# Minibinder edits against a Clostridium intestinale DUF4325 protein

The target was the DUF4325 domain-containing protein from Clostridium intestinale.

Target sequence: MKIKIGFENEDGSEEIKVFESLKLKGRALRRYLEVQDVLEDAQRVGTFNTSHFDLMMEFIVECFGNKFTTDELLDGVDIEDIYLHYKTLSKEIQDKTTKKMKNISKN

Starting minibinder: SDYERQLRNFIAAYPAVEDAQERGGKEEALERLVRYFVRNGLTEEEARALAKKYFAKIEKYFASQ

Predicted structure:
């Protein structure tokens, strides 16, 4: 997965940098499950707040190998796109898990 | 805060778009999202404008993947 992050230059212009995620393996799945448990509970009961959003951003940063910070992500990407980036990572992890389970049941 | 409320509204739009993409019935999914926004304090006009905006943004995002 690739994402674009805007960085402000000294002259006030914006430079877009492109980052690529790590290969998403079992560690990413374990982290996803931990994060998703917290976020699903918060969304279900309507208590979603900035601490939950920070957790979502931490997960994204980890999936990208800490090549940028959560502050850089928040400053350089629209808030809605940050959420959609999380959902995209989530789907990649789920698809890999589902594909693996499907192959096991075929054998 | 206004930031948190905006984010919660956008997060609520995602499963409505996902349902429409998987099962069809975009107009029904849109109407459910409009009712959700009205319940959360928007006028029907505001709710419909926001629902259409978020549907389009989410659809565009995944079309560009």
């Amino acid at each position: 997965m690739k994402i674009k992050i805007g960085f402000e230059n000294e002259d006030g212009s914006e430079e877009i940098k492109v980052f690529e995620s790590l290969k998403l393996k079992g560690r990413a799945l374990r982290r996803y499950l931990e994060v998703q448990d917290v976020l699903e509970d918060a969304q279900r009961v309507g208590t979603f707040n900035t601490s939950h959003f920070d957790l979502m951003m931490e997960f994204i940063v980890e999936c990208f190998g800490n090549k940028f910070t959560t502050d850089e992500l928040l400053d350089g990407v629209d808030i809605e796109d940050i959420y959609l980036h999380y959902k995209t990572l989530s789907k990649e992890i789920q698809d890999k898990t589902t594909k693996k389970m499907k192959n096991i049941s075929k054998n | 805060s206004d930031y948190e409320r905006q984010l919660r509204n956008f997060i609520a739009a995602y499963p409505a778009v996902e349902d429409a993409q998987e099962r069809g019935g975009k107009e029904e999914a849109l109407e459910r999202l409009v009712r959700y926004f009205v319940r959360n304090g928007l006028t029907e006009e505001e709710a419909r404008a926001l629902a259409k905006k978020y549907f389009a943004k989410i659809e565009k995002y995944f079309a560009s993947q």

All structures and binding effects here came from computation rather than measurement.

## Contacts along helices 1 and 3

Scoring Y3L suggested essentially unchanged binding to the target. The binder's Y3, in helix 1, had packed against target T50 and I79, while leucine reached only I79. The ring's contact with T50 seemed dispensable, and the starting design remained the running best.

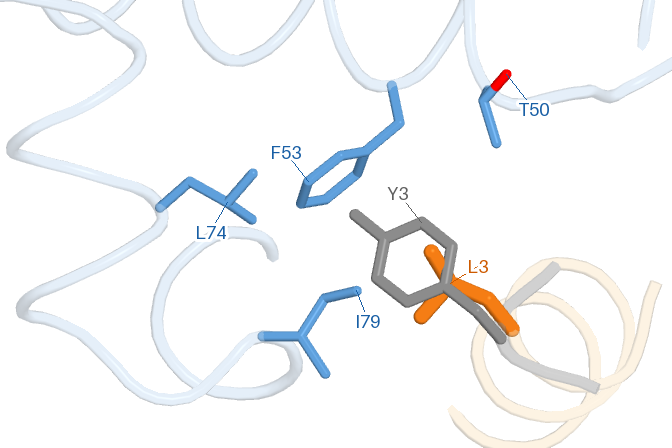
Y3L near target T50, F53, L74 and I79, with the old side chain gray, the new one orange and target residues blue. In every panel, a dashed line is a polar contact in that particular model; the text follows the consensus of the predictions, so the two can differ.

For R8P/K57A, the computed binding was far weaker, with no reliable placement on the target. The binder's R8 had lain against target F48 and hydrogen-bonded to its backbone, while K57, in helix 3, had formed a salt bridge with target D81. Neither replacement can make those polar contacts, and proline may also have distorted helix 1.

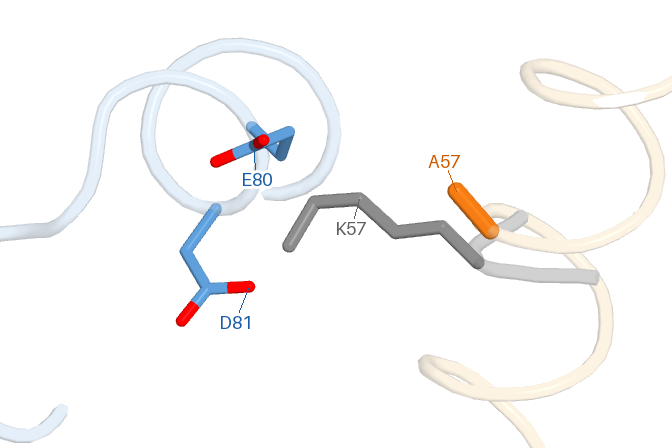
K57A beside target E80 and D81.

The Y3G/K57N/F62P variant was predicted to be a far worse binder than the running best, and its position on the target was uncertain. The edits removed rings that had touched target T50, I79 and L84, along with the charge facing D81. Glycine and proline also tend to destabilize helices, so several causes were plausible.

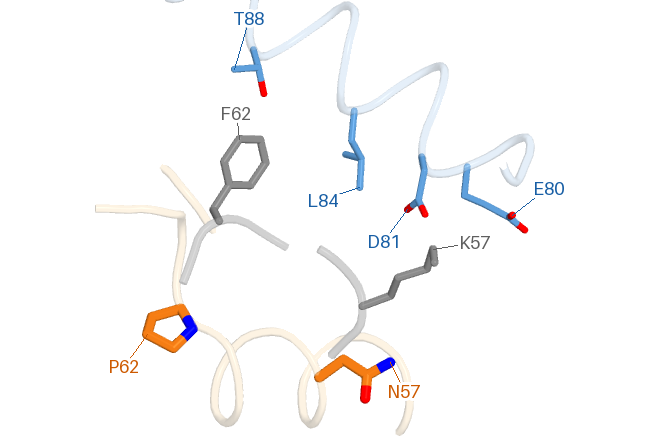
K57N and F62P laid onto the earlier design's pose, with target E80, D81, L84 and T88.

The D2L/Y61W variant outperformed the running best in predicted binding and replaced it. Binder position 2 had no stable target contact before or after. In helix 3, W61 kept the tyrosine's packing on target L84 and H85 and a hydrogen bond to T88, but lost the bond to H85. The binder's Q65 gained a hydrogen bond to target T88, while I58 left L84. The broader indole may have covered this patch better, though its effect was not isolated.

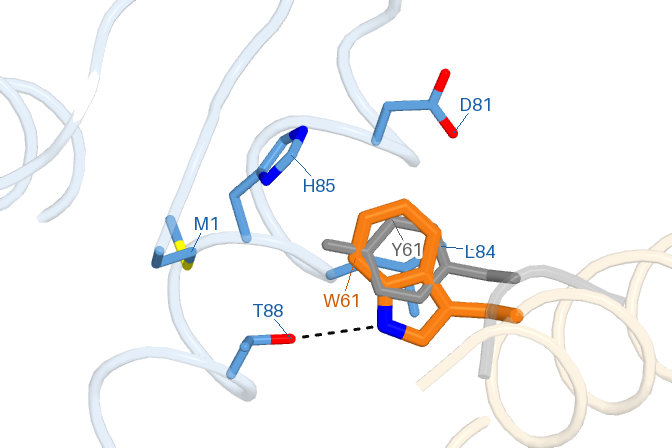
Y61W among target M1, D81, L84, H85 and T88.

## The nonpolar face of helix 1 and its neighbors

For L7I, expected binding was on par with the running best's. Isoleucine retained the leucine's packing on target F48 and F53 and also reached I79. This hydrophobic patch apparently accepted either shape, and the edit was not kept.

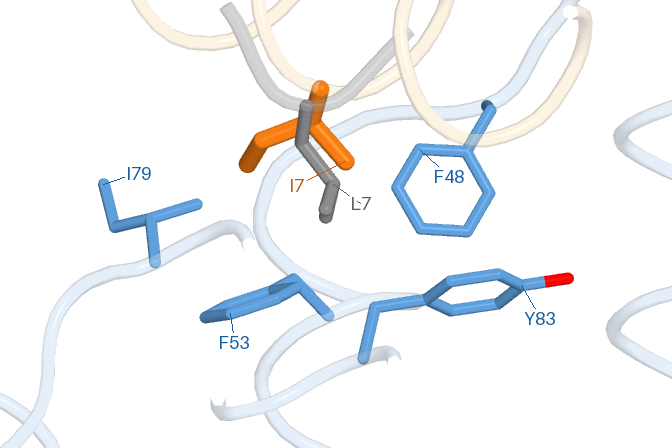
L7I among target F48, F53, I79 and Y83.

The modelled interaction with the target suffered badly in Y14H/Q65L, which had no dependable binding pose. The binder's Y14 had rested on target Y83, L84 and K87, a surface that the smaller, more polar histidine might cover poorly. Leucine at the binder's tip also could not make Q65's hydrogen bond to target T88. Either change could have contributed.

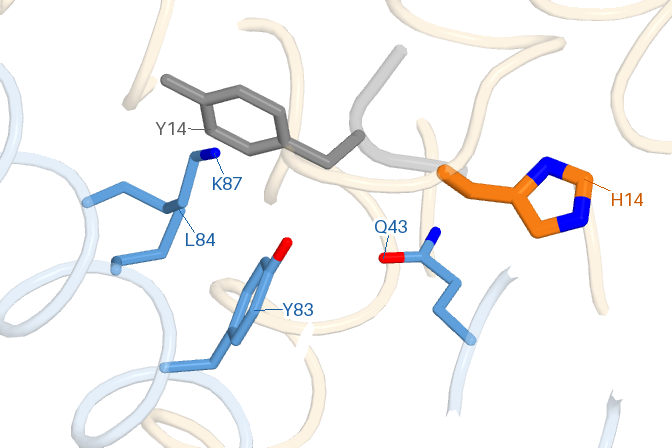
Y14H laid onto the earlier design's pose, with target Q43, Y83, L84 and K87.

Scoring F10W suggested much poorer binding, and the complex could not be modelled with confidence. The binder's F10 had nestled against target E80, Y83 and L84. Because this edit came alone, it pointed to a closely fitted site, perhaps without room for an indole.

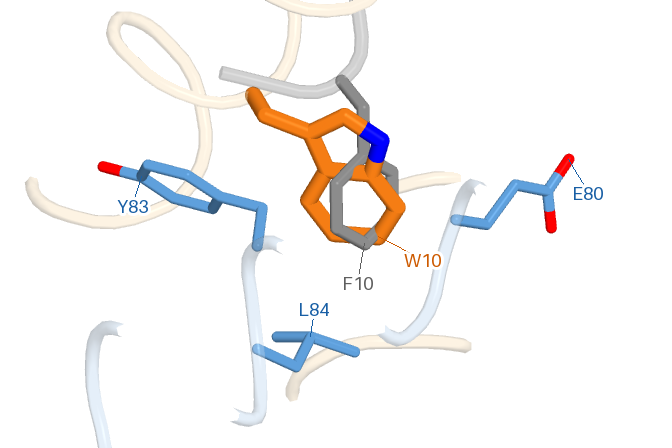
F10W against target E80, Y83 and L84.

Computed binding was weaker for L7M/W61Y. The binder's M7 extended beyond target F48 and F53 to I79 and Y83, while Y61 kept the packing on target L84 and H85 and regained its hydrogen bond to H85. The added contacts did not explain the decline. Together with D2L/Y61W, the result hinted that tryptophan suited position 61 better.

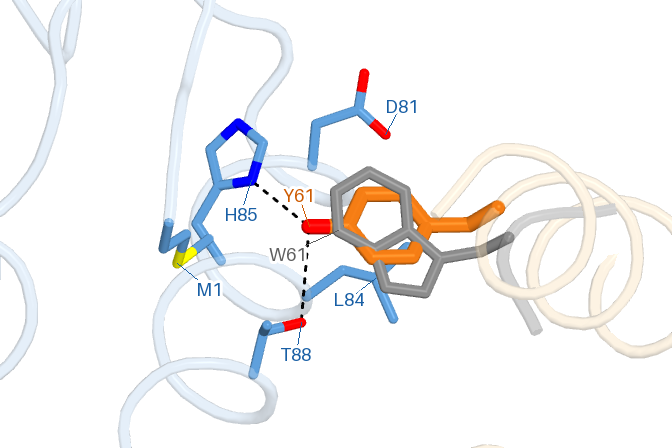
W61Y among target M1, D81, L84, H85 and T88.

The L7M/F37Y/K53R variant was a better predicted binder and became the running best. Methionine, flexible and nonpolar, added target I79 to the contacts with F48 and F53. Binder positions 37, in helix 2, and 53, in helix 3, made no lasting target contact in either form, and Q65 lost its bond to target T88. M7 was the visible interface gain, but L7I had also reached I79 without benefit, so the credit remained with the combination.

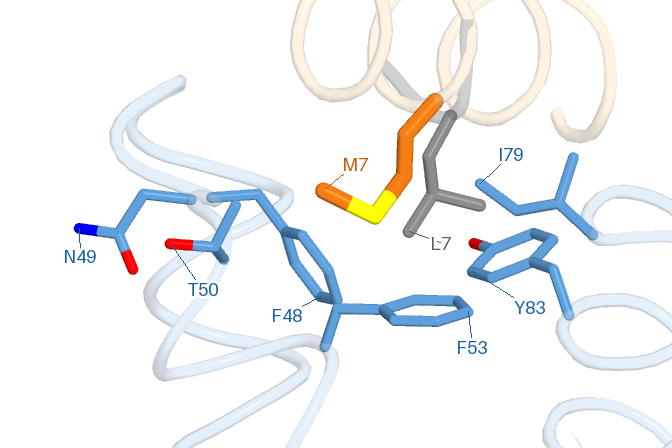
L7M among target F48, N49, T50, F53, I79 and Y83.

## Polar contacts around target E80 and Q43

The Y54A variant's predicted binding roughly paralleled the running best's, and Y54 stayed. Alanine gave up this helix 3 tyrosine's hydrogen bond to target E80. Meanwhile the binder's K57 formed a salt bridge with E80 and touched target L84, and M7 reached target Y83, which may have compensated.

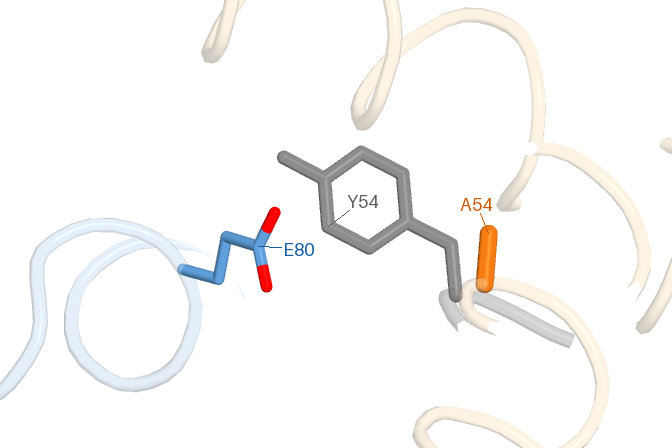
Y54A beside target E80.

For P15N, binding was expected to be stronger, making this variant the running best. The helix 1 proline had made no consistent target contact, whereas the binder's N15 hydrogen-bonded to the backbone of target Q43. The binder's W61 also shifted its packing from target H85 to K87 and T88. The new bond probably helped, and removing proline may have relaxed the helix.

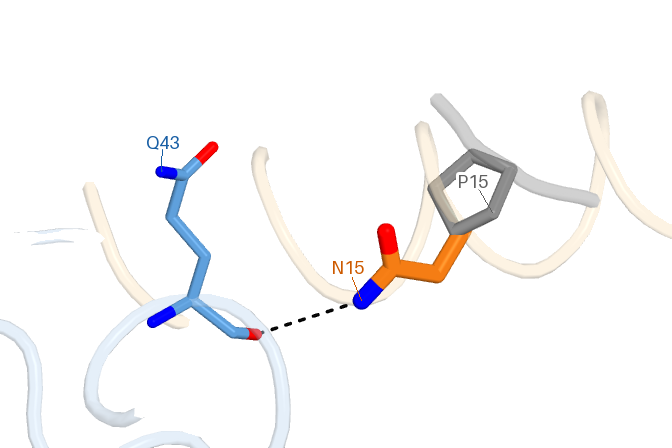
P15N beside target Q43.

The predicted interaction suffered with Q6N/K57R. The binder's Q6, in helix 1, had packed on target I79 and hydrogen-bonded to E80, but asparagine, one carbon shorter, did neither. R57 preserved the salt bridge with target D81. Elsewhere in the binder, Y3 gained packing on target T50 and F53, N15 lost its bond to Q43, and Y54 stopped packing on E80. The shortened reach at position 6 was a plausible but unconfirmed cause.

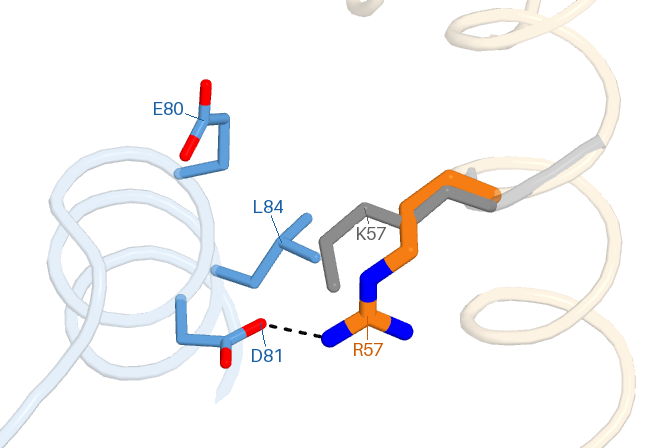
K57R near target E80, D81 and L84.

## Side chains facing target Y83, L84 and T88

Scoring F10M suggested far poorer binding. Methionine still touched target E80, Y83 and L84, but nearby binder contacts loosened: Q6 lost its bond to target E80, M7 left I79, and I11 left Q43. A new salt bridge from binder R53 to target E80 did not make up for this. Taken with F10W, the result implied that the site preferred phenylalanine's particular size and flat shape.

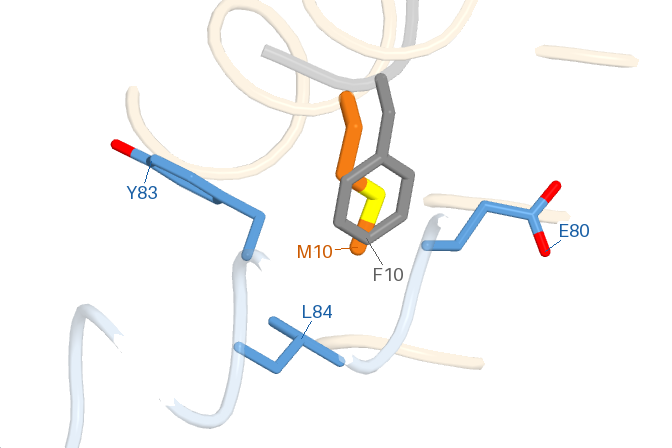
F10M against target E80, Y83 and L84.

Computed binding fell sharply for A13V/E27D/W61F, with no trustworthy docked arrangement. The binder's A13 and E27 had not steadily engaged the target, while W61 had packed on target L84, K87 and T88 and hydrogen-bonded to T88. Phenylalanine is smaller and cannot make that bond. Valine and aspartate also favor helices less than the residues they replaced, so the cause stayed unresolved.

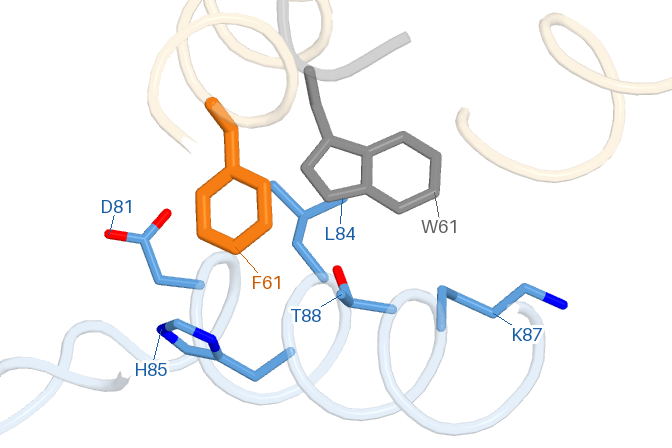
W61F near target D81, L84, H85, K87 and T88.

The W61G variant was predicted to be a much worse binder than the running best. Glycine lost all of the tryptophan's contacts with target L84, K87 and T88. This lone edit showed that position 61 mattered in the model, probably through those contacts and perhaps through helix stability too.

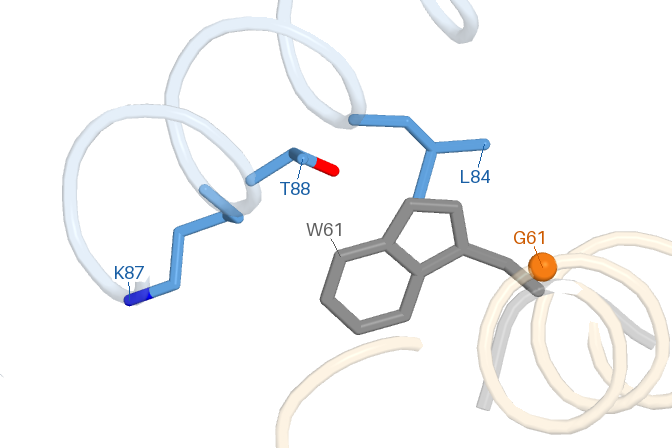
W61G facing target L84, K87 and T88.

The E4L/I11V/W61L variant underperformed the running best in modelled binding. In helix 1, L4 still touched target N49 but lost the glutamate's hydrogen bonds to the side chain and backbone of T50. The binder's V11 retained packing on target Q43, F48 and Y83, while L61 reached only target L84. The losses at either end of the interface were likely contributors, though they could not be separated.

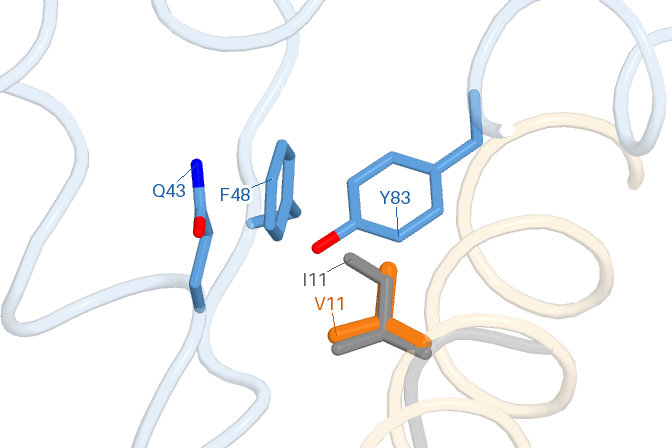
I11V among target Q43, F48 and Y83.

## The interface as a whole

The best design overall was the P15N variant, carrying D2L/L7M/P15N/F37Y/K53R/Y61W relative to the start. Its interface was modelled confidently, and its predicted binding was far better than the starting design's.

Final sequence: SLYERQMRNFIAAYNAVEDAQERGGKEEALERLVRYYVRNGLTEEEARALAKRYFAKIEKWFASQ

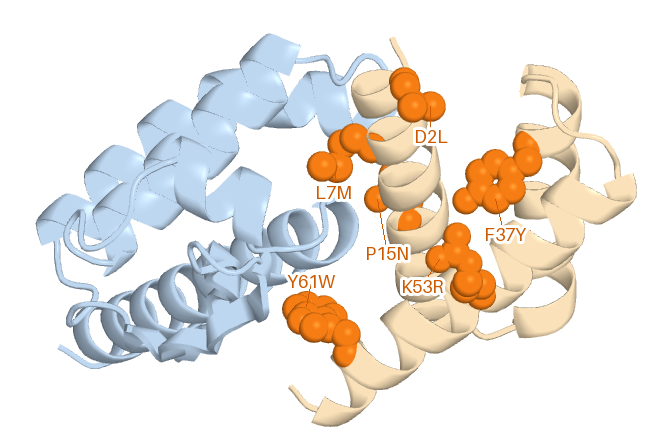
The final complex, with the target pale blue, the binder pale orange and side chains that differ from the start as orange spheres.

The predictions favored a nonpolar face on binder helix 1, covering target F48, F53, I79, Y83 and L84. Its clearest requirement was phenylalanine at position 10. The best design surrounded this with M7, I11 and Y14, though position 7 also accepted leucine or isoleucine. On helix 3, tryptophan was favored at position 61, packing on target L84, K87 and T88 and hydrogen-bonding to T88.

Around that core, the predictions favored asparagine over proline at binder position 15, where it reached the target's Q43 backbone. Support was less direct for the binder's other polar contacts: E4 with target T50, Q6 with E80, R8 with the F48 backbone, and K57 with D81. Binder positions 3 and 54 tolerated smaller side chains. The predictions argued against tryptophan or methionine at position 10, smaller residues at 61, and, more tentatively, introducing proline or glycine into the contacting helices.